Designing a minibinder against a Kirola-like protein

The target is a Kirola-like protein from asterids, possibly a single domain of it: MGLKGKLVSQIDIKSDGNLFYQIFRERPYDTSVTSPGMIHRVDLHCGEWGTVGSVTLWKFILDGNERVSKEMIEAIDDERKTVTYKVIEGDLAELYKTFKYIISVDSNGDRSLITWTLEYEKKNENVPDPNTMMALCLALTKDIETHNLAQLN

The starting design is a minibinder of 70 residues with two helices: MTERERIIKELEEILEALETAFDGLSKKYREYLRKNPSPDPRTVRAYVAALRVIMRAMADVQRLLTRARR

A model of the two together, with the target as the first chain:
């Protein structure tokens, strides 16, 4: 029962994965429009949108409670369509010594496979695995898919 | 106060106004969705379009602030 862990989930979407990638890559504030019940605000705290080292402030709902997270873009790999967000402050940083979201998009025609990887180290053994955060990530993905498909009509 | 400092202050005030508008409209949209589990698609498109216009304006003002502060 170690403190370091990783959750990986994959979800197939029927819309253009490049549109999905560009939200987290460059325009994460759009999640507050696609998933307004889950993401209330995404603000630029430091740096510039879509740059490595920039910090965004996320205000979101988890288990009915409003949470805040400051997250730095740690890495961008446009060739592999992978972006890494590292939690640096906020509610998750109270439970986890480290916490990262790794988002990868694999496009195949008009469909795409989205891979969410949560890498973390718990501060103590009583901290649960972040299954509720993974559920949030997957719900955001479905909401983005829905909005992107609606825009095609 | 220098002209550069004046411009920065004006941009900060514009950003605050945009943030207030976003918060207000976003709260109305969340309330609409909560009250309407099967929402009217035209109403949803109108909310989304309006919120996106505000978000793009906020992003642009933030970019201008970065330039002015250099």
């Amino acid at each position: 029962m170690g403190l370091k862990g990783k959750l990986v989930s994959q979800i197939d979407i029927k819309s253009d994965g490049n549109l999905f990638y560009q939200i987290f890559r460059e325009r994460p504030y759009d999640t507050s429009v696609t998933s307004p019940g889950m993401i209330h605000r995404v603000d630029l705290h430091c740096g510039e949108w879509g740059t490595v080292g920039s910090v965004t402030l996320w205000k979101f709902i988890l288990d009915g409670n409003e949470r805040v997270s400051k997250e730095m873009i740690e890495a961008i790999d446009d060739e592999r369509k992978t972006v890494t967000y590292k939690v640096i402050e906020g509610d998750l940083a109270e439970l986890y010594k480290t916490f990262k979201y790794i988002i990868s998009v694999d496009s195949n025609g008009d469909r795409s496979l989205i891979t969410w990887t949560l890498e973390y180290e718990k501060k103590n053994e009583n901290v649960p695995d972040p299954n509720t955060m993974m559920a949030l990530c997957l719900a955001l993905t479905k909401d983005i898919e829905t909005h992107n498909l609606a825009q095609l009509n | 106060m220098t002209e550069r400092e004046r411009i920065i202050k004006e941009l900060e005030e514009i950003l605050e106004a945009l943030e207030t508008a976003f918060d207000g409209l976003s709260k109305k949209y969340r309330e609409y969705l909560r009250k309407n589990p099967s929402p009217d698609p035209r109403t949803v498109r109108a909310y989304v379009a309006a919120l996106r216009v505000i978000m793009r304006a906020m992003a642009d003002v933030q970019r201008l602030l970065t330039r002015a502060r250099r």

The site of interest on the target includes helical residues (Y29, D30, S32, V33, T34 and H147), strand residues (H40 to L44, and C46) and loop residues (P36, G37 and G47 to W49). It mixes nonpolar and aromatic side chains with charges of both signs.

Every verdict on binding comes from a predicted interface, so structures and outcomes alike are computed, not measured. Each round makes one or more substitutions in the baseline, the best design so far, and is judged against it. Substitutions are always in the binder.

Round 1. Q62M replaces a polar amide in helix 2 with a flexible, nonpolar side chain. The starting design has no reliable placement on the target, so Q62 has no contacts to describe. The substitution is predicted to be harmful and is dropped. The variant cannot be placed reliably either, which leaves the cause unknown.

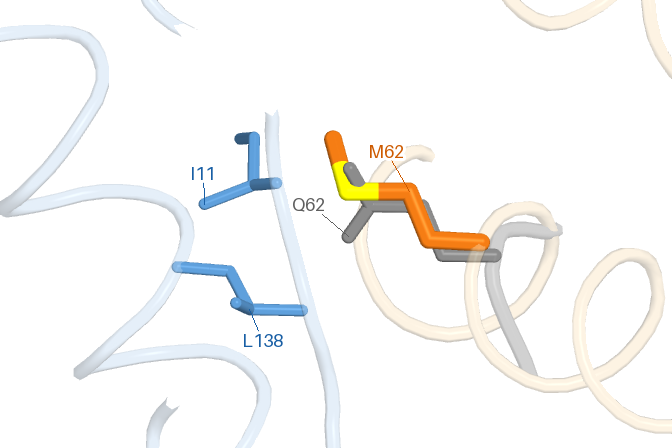
Q62M near target I11 and L138, with the old binder laid onto the new pose; in close-ups the old side chain is gray, the new one orange and target residues blue. Each close-up shows one of several predicted models, with close polar atoms joined by dashes; the description keeps to bonds found in a majority of the models.

Round 2. F22L in helix 1 joins A59G and T66A in helix 2, shrinking three side chains that have no established partners. The variant comes out behind in the prediction, and its position remains uncertain. Glycine tends to destabilize helices, but no single substitution can be blamed here.

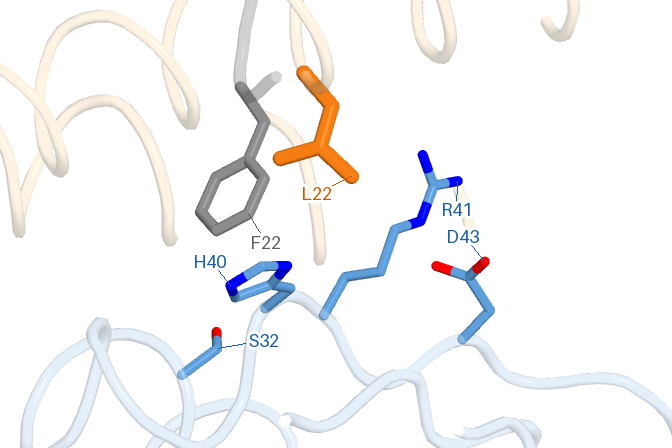
F22L, with target S32, H40, R41 and D43.

Round 3. E19R reverses one charge on helix 1 and R30M removes another, again at positions with no defined contacts. This design is predicted to bind more weakly than the baseline. It finds no convincing orientation, so there is no interface from which to read a reason.

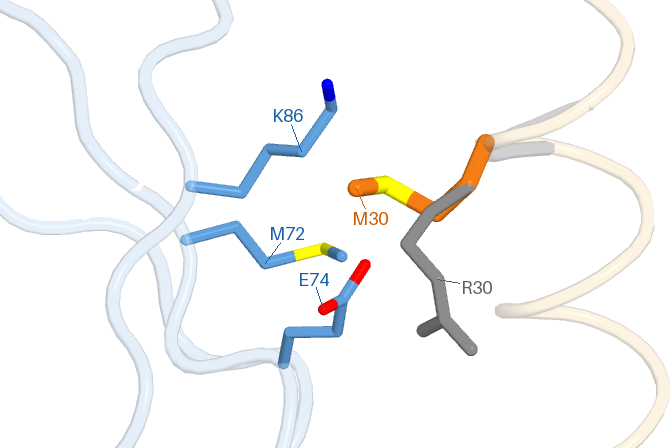
R30M near target M72, E74 and K86, with the old binder laid onto the new pose.

Round 4. R30Q in helix 1, with R52H and Q62E in helix 2, makes the binder more negative. What the old residues touch is unknown. Together the substitutions are predicted to be harmful, and the docking is still too uncertain to say why.

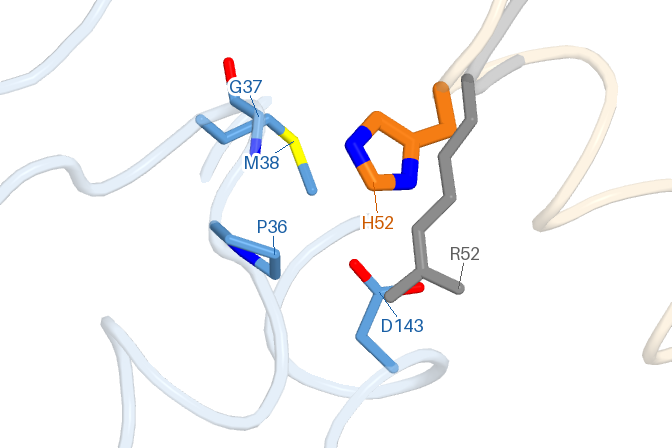
R52H near target P36, G37, M38 and D143, with the old binder laid onto the new pose.

Round 5. F22L returns, now paired with M58N in helix 2, and neither old residue has an assigned partner. The pair is predicted to be harmless but brings no real gain, so the starting design remains the baseline. In this model L22 rests against target R41, while N58 makes no lasting contact. A design can evidently acquire describable contacts without faring any better.

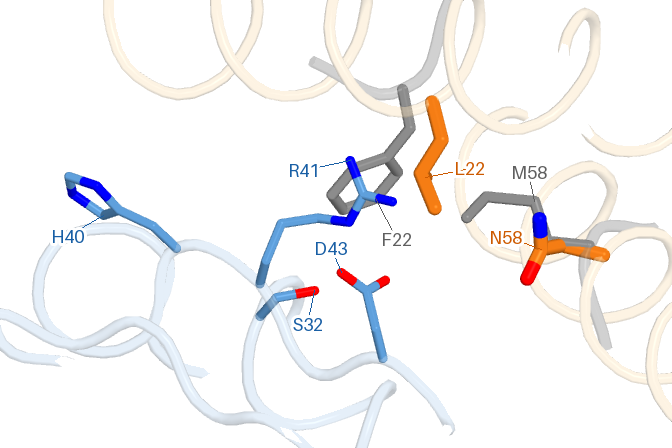
F22L and M58N, with target S32, H40, R41 and D43.

Round 6. E19P, R30H and L33F all fall in helix 1, whose contacts in the baseline are unresolved. Predicted binding is weaker, and the variant has no dependable pose. Proline lacks the backbone NH that a helix uses for hydrogen bonding, which makes E19P a suspect, although it is not tested alone.

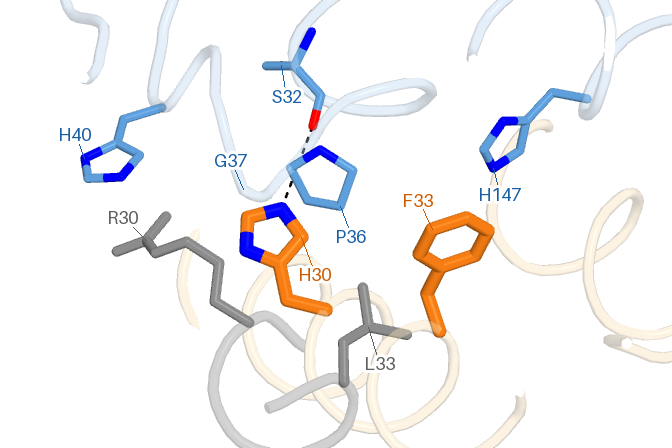
R30H and L33F, with target S32, P36, G37, H40 and H147.

Round 7. M55R puts a positive charge in helix 2, in place of a methionine with no defined contacts. The variant comes out far ahead in the prediction and becomes the baseline. The binder now has a definite placement, in which R55 lies against target Y29, donates a hydrogen bond to the backbone of target V42 and forms a salt bridge with target D43. Arginine probably suits this spot because it does two jobs: its long side chain covers an aromatic ring, and its guanidinium tip engages oxygen atoms in a way methionine cannot.

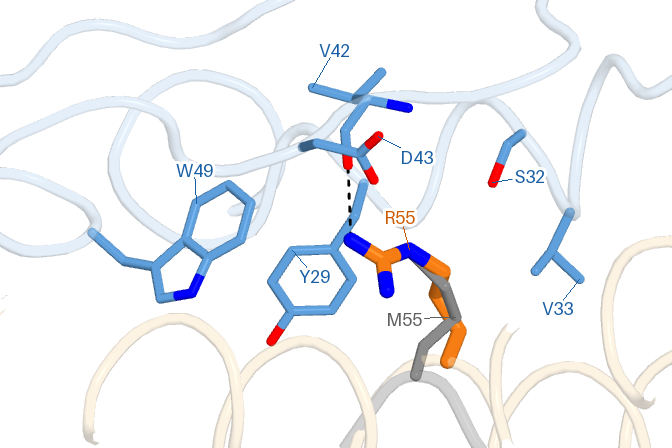
M55R, with target Y29, S32, V33, V42, D43 and W49.

Round 8. R30I replaces a helix 1 arginine that leans on target P36 and H40. The substitution is predicted to be harmful and is not kept. I30 still meets P36 but no longer reaches H40. Binder D23 loses its salt bridge to target R41, and binder F22 shifts from R41 to target V33. New hydrogen bonds, from binder Y29 to target H147 and from binder R45 to the backbone of target A150, do not compensate. The reach of R30 may help hold helix 1 against the target's strand.

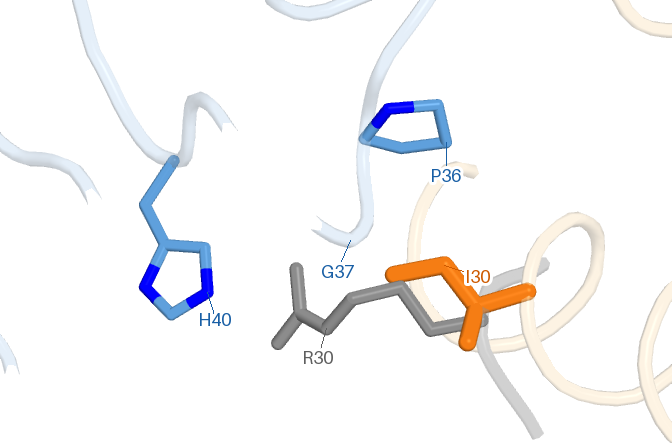
R30I, with target P36, G37 and H40.

Round 9. R55E reverses the charge of the residue that touches target Y29, the V42 backbone and D43. The design is predicted to bind far more weakly, so R55 stays. E55 keeps the contact with Y29 and hydrogen bonds to target S32, but it loses both links to the strand and sits near the negative target D30. Binder E19 also ends up near a like charge, target D43, while target E48 trades its contact with binder R63 for a salt bridge with R70. The likely lesson is that a carboxylate fits poorly in this acidic part of the site.

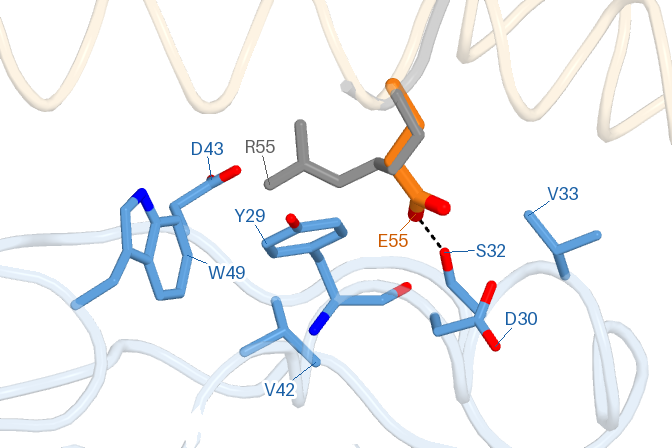
R55E, with target Y29, D30, S32, V42 and D43.

Round 10. V48W, Q62F and R63V alter helix 2. In the baseline, V48 touches target V33 and H147, Q62 lies against target D43 and hydrogen bonds to it, and R63 rests on target E48. The combination falls far behind in the prediction. W48 adds a contact with target A150, but F62 moves to target L44 and V63 only grazes target W49. Binder R56 comes near the like-charged target R27, and binder E19, R30 and A59 each lose an interaction. Giving up polar partners for nonpolar surface may be the problem, though the three effects cannot be separated.

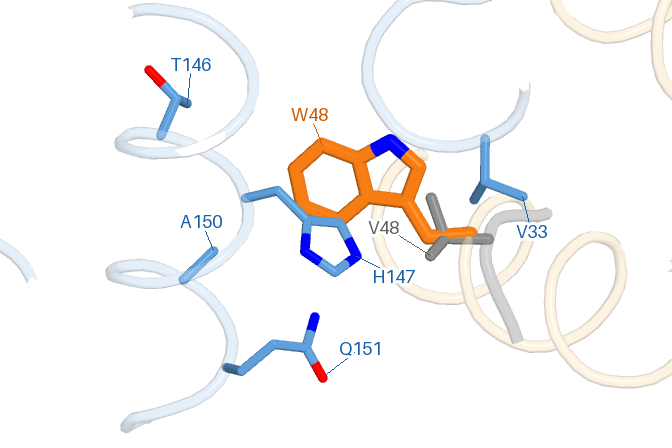
V48W, with target V33, T146, H147, A150 and Q151.

Round 11. R55Y, A59Q and Q62S run along one face of helix 2. R55 engages target Y29, V42 and D43, and Q62 shares D43. A59 sits against target Y29 and W49, with a backbone hydrogen bond to the latter. The set is predicted to be very harmful, and the binder can no longer be placed with confidence. Losing R55 is a plausible cause given round 7, and glutamine may also crowd the space that alanine fills.

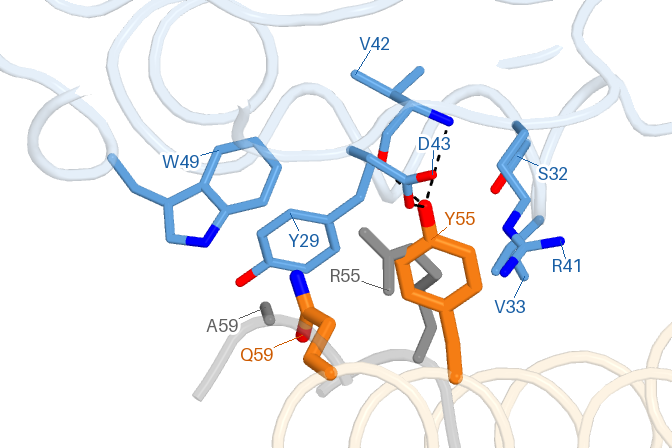
R55Y and A59Q, with target Y29, V42, D43 and W49.

Round 12. R52M and R56H replace two arginines in helix 2. R52 touches target V33, and R56 has no consistent partner. The variant is predicted to bind more tightly, and both substitutions enter the baseline. M52 contacts target D30 as well as V33, while H56 lies against target Y29 and hydrogen bonds to D30. Binder F22 gains target V33, and binder T66 gains target E48. A closer fit to the target's helix seems to outweigh the loss of the R55 salt bridge, the A59 hydrogen bond and the contact between binder E19 and target R41. The credit belongs to the pair, since neither is tried alone.

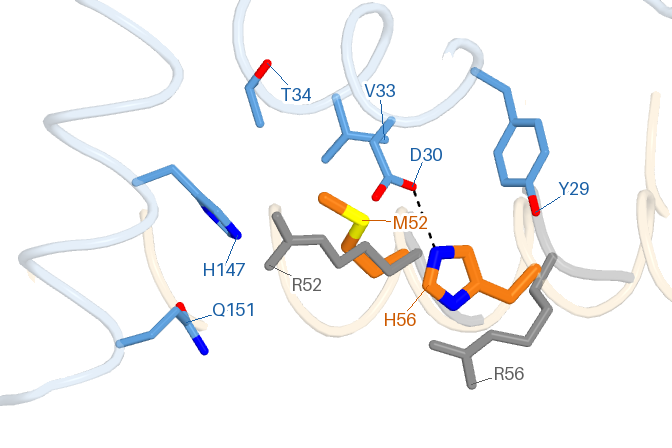
R52M and R56H, with target Y29, D30, V33 and T34.

Round 13. P37G changes the loop between the binder's helices, and R45K swaps one positive residue for another in helix 2. Neither old residue touches the target consistently. The prediction is essentially unchanged, and the baseline stays as it is. G37 and K45 are no more engaged than their predecessors, which probably explains the tolerance, although binder F22 picks up target S32.

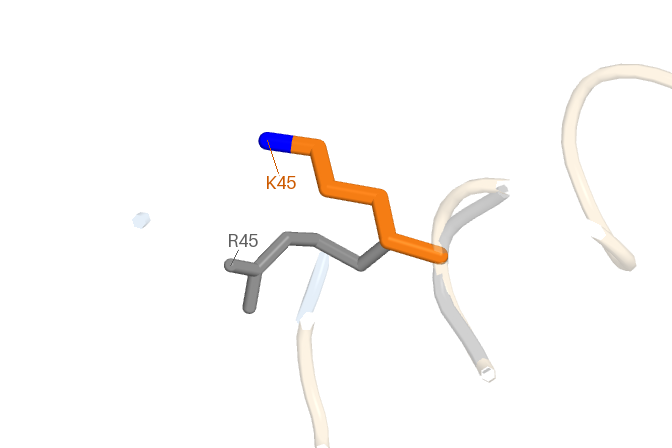
R45K, with no target residue close enough to be drawn.

Round 14. F22W and L33E in helix 1 are combined with L51V in helix 2. Binder F22 contacts target V33 and R41, L33 just brushes target P36, and L51 rests on target V33. Predicted binding is far weaker, and the binder loses its well-defined pose. Resizing both residues that meet V33 may spoil their fit, or the new charge may disturb the binder's own packing, but there are no reliable contacts to decide the matter.

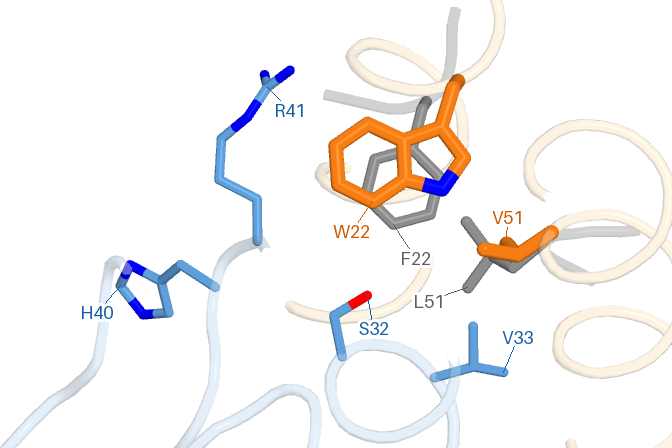
F22W and L51V, with target S32, V33, H40 and R41.

Round 15. F22Q makes the contact with target V33 and R41 polar, while R30L shortens the side chain lying on target P36 and H40. The pair comes out behind in the prediction. Q22 only skims target S32 and V33, and L30 keeps P36 alone. Binder D23 loses its salt bridge to target R41 and binder T66 leaves target E48, although binder E19 and R55 gain contacts, including the R55 bridge to target D43. The losses at H40 and R41 echo round 8, supporting the idea that R30 positions helix 1, but removing the aromatic ring may contribute too.

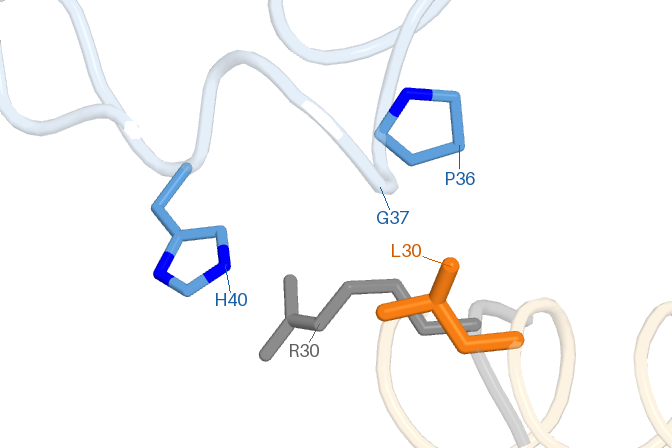
R30L, with target P36, G37 and H40.

Round 16. R30M, R55L and M58Y involve both helices. In the baseline, R30 touches target P36 and H40, R55 meets target Y29 and the V42 backbone, and M58 lightly contacts target R41. These substitutions are predicted to be strongly harmful. M30 retains only P36, L55 retains only Y29, and Y58 remains marginal. At target R41, binder E19 gains a contact as F22 loses one. Leucine's side chain cannot donate a hydrogen bond, so the result fits a need for more than packing at position 55, with the caveat that R30 is lost as well.

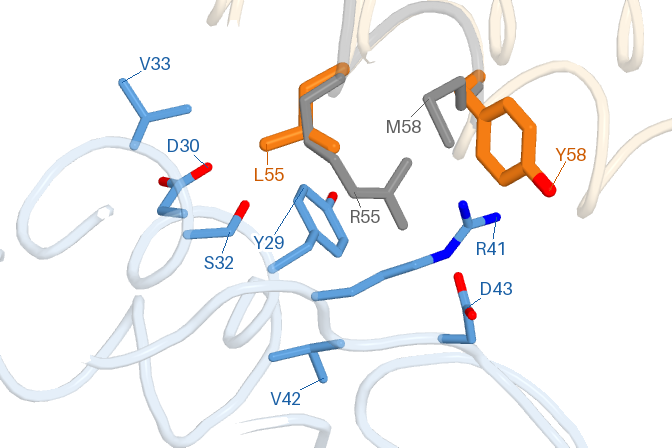
R55L and M58Y, with target Y29, R41, V42 and D43.

Round 17. Q62L exchanges a glutamine, which in this baseline rests on target L44, for a nonpolar residue of similar size. The design is predicted to bind more weakly and is set aside. L62 sits against target D43, binder T66 loses target E48, and binder F22 gains target S32. Leucine is probably a poor neighbor for a carboxylate, since it shields the charge from water without offering a hydrogen bond in return.

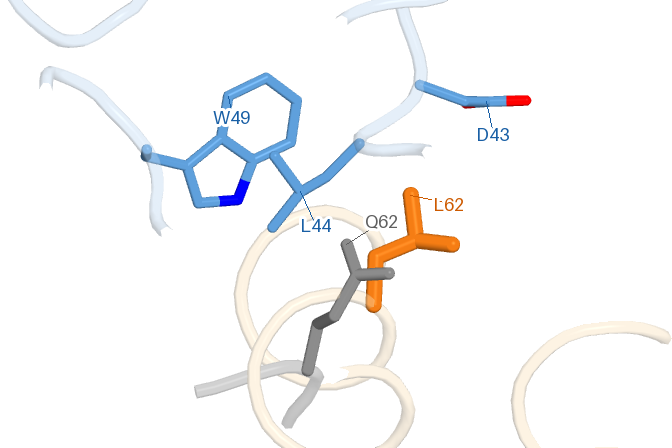
Q62L, with target D43, L44 and W49.

Round 18. E10A removes a negative charge early in helix 1, where the glutamate has no persistent contact with the target. The substitution is predicted to be harmless, with no clear benefit, and is not carried forward. A10 also stays out of the interface, the likely reason it matters so little.

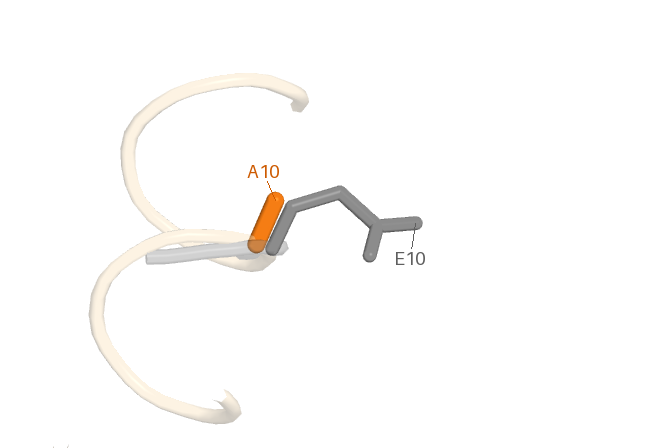
E10A, with no target residue near enough to show.

Round 19. P37G in the loop is combined with D60E and T66S in helix 2. Of the old residues only T66 has a regular partner, target E48. The set is predicted to be helpful and becomes the baseline. S66 hydrogen bonds to the backbone of target G47, while G37 and E60 make no stable contact. Binder E19, F22 and R55 gain contacts with target R41, S32 and V33, respectively. The smaller serine may let its hydroxyl approach the target's loop. That is an attractive explanation, especially as P37G is part of a neutral pair in round 13, but T66S is not isolated and indirect effects remain possible.

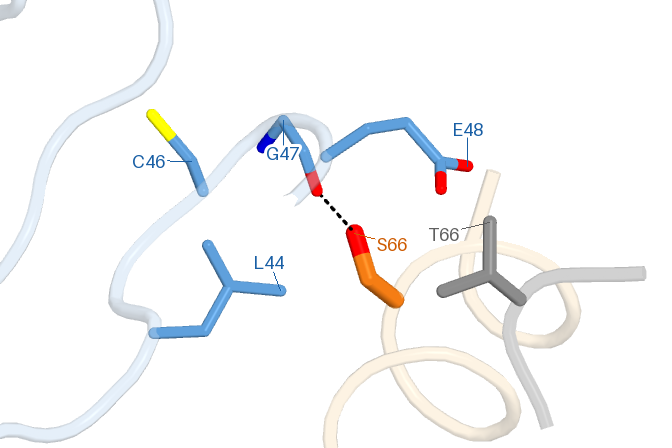
T66S, with target L44, C46, G47 and E48.

The best design overall comes from round 19 and carries P37G, R52M, M55R, R56H, D60E and T66S. It is far ahead of the start in the prediction, and its interface is modelled with confidence, although whether it really binds is unknown.

Its sequence is: MTERERIIKELEEILEALETAFDGLSKKYREYLRKNGSPDPRTVRAYVAALMVIRHAMAEVQRLLSRARR

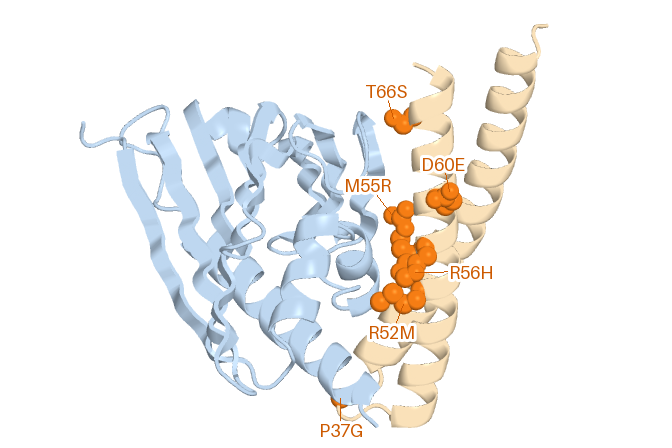
The whole final complex, with the target in pale blue, the binder in pale orange and the side chains that differ from the start as orange spheres.

Above all, the predictions favor arginine at binder position 55, where it can lie on target Y29 and V33 while reaching the V42 backbone and D43, despite the nearby positive charge of target R41. Around it, the favored design covers target V33 with nonpolar side chains at positions 22, 48, 51 and 52. It sets a histidine at 56 against target Y29 and D30, and a small alanine at 59 against target Y29 and W49. The evidence for these supporting residues comes from combined substitutions, so their individual roles are less certain.

Toward the edges, the predictions favor polar partners. On helix 2 these are a glutamine at 62 for target D43, a small hydroxyl side chain at 66 for the backbone of target G47, and the untested arginines at 67 and 70, which pair with target E48. On helix 1, a long arginine at 30 spans target P36 and H40, while acidic residues at 19 and 23 pair with target R41. The predictions argue against a negative charge at 55, a shorter nonpolar residue at 30 and a nonpolar residue at 62, and every design that gives up R55 falls far behind.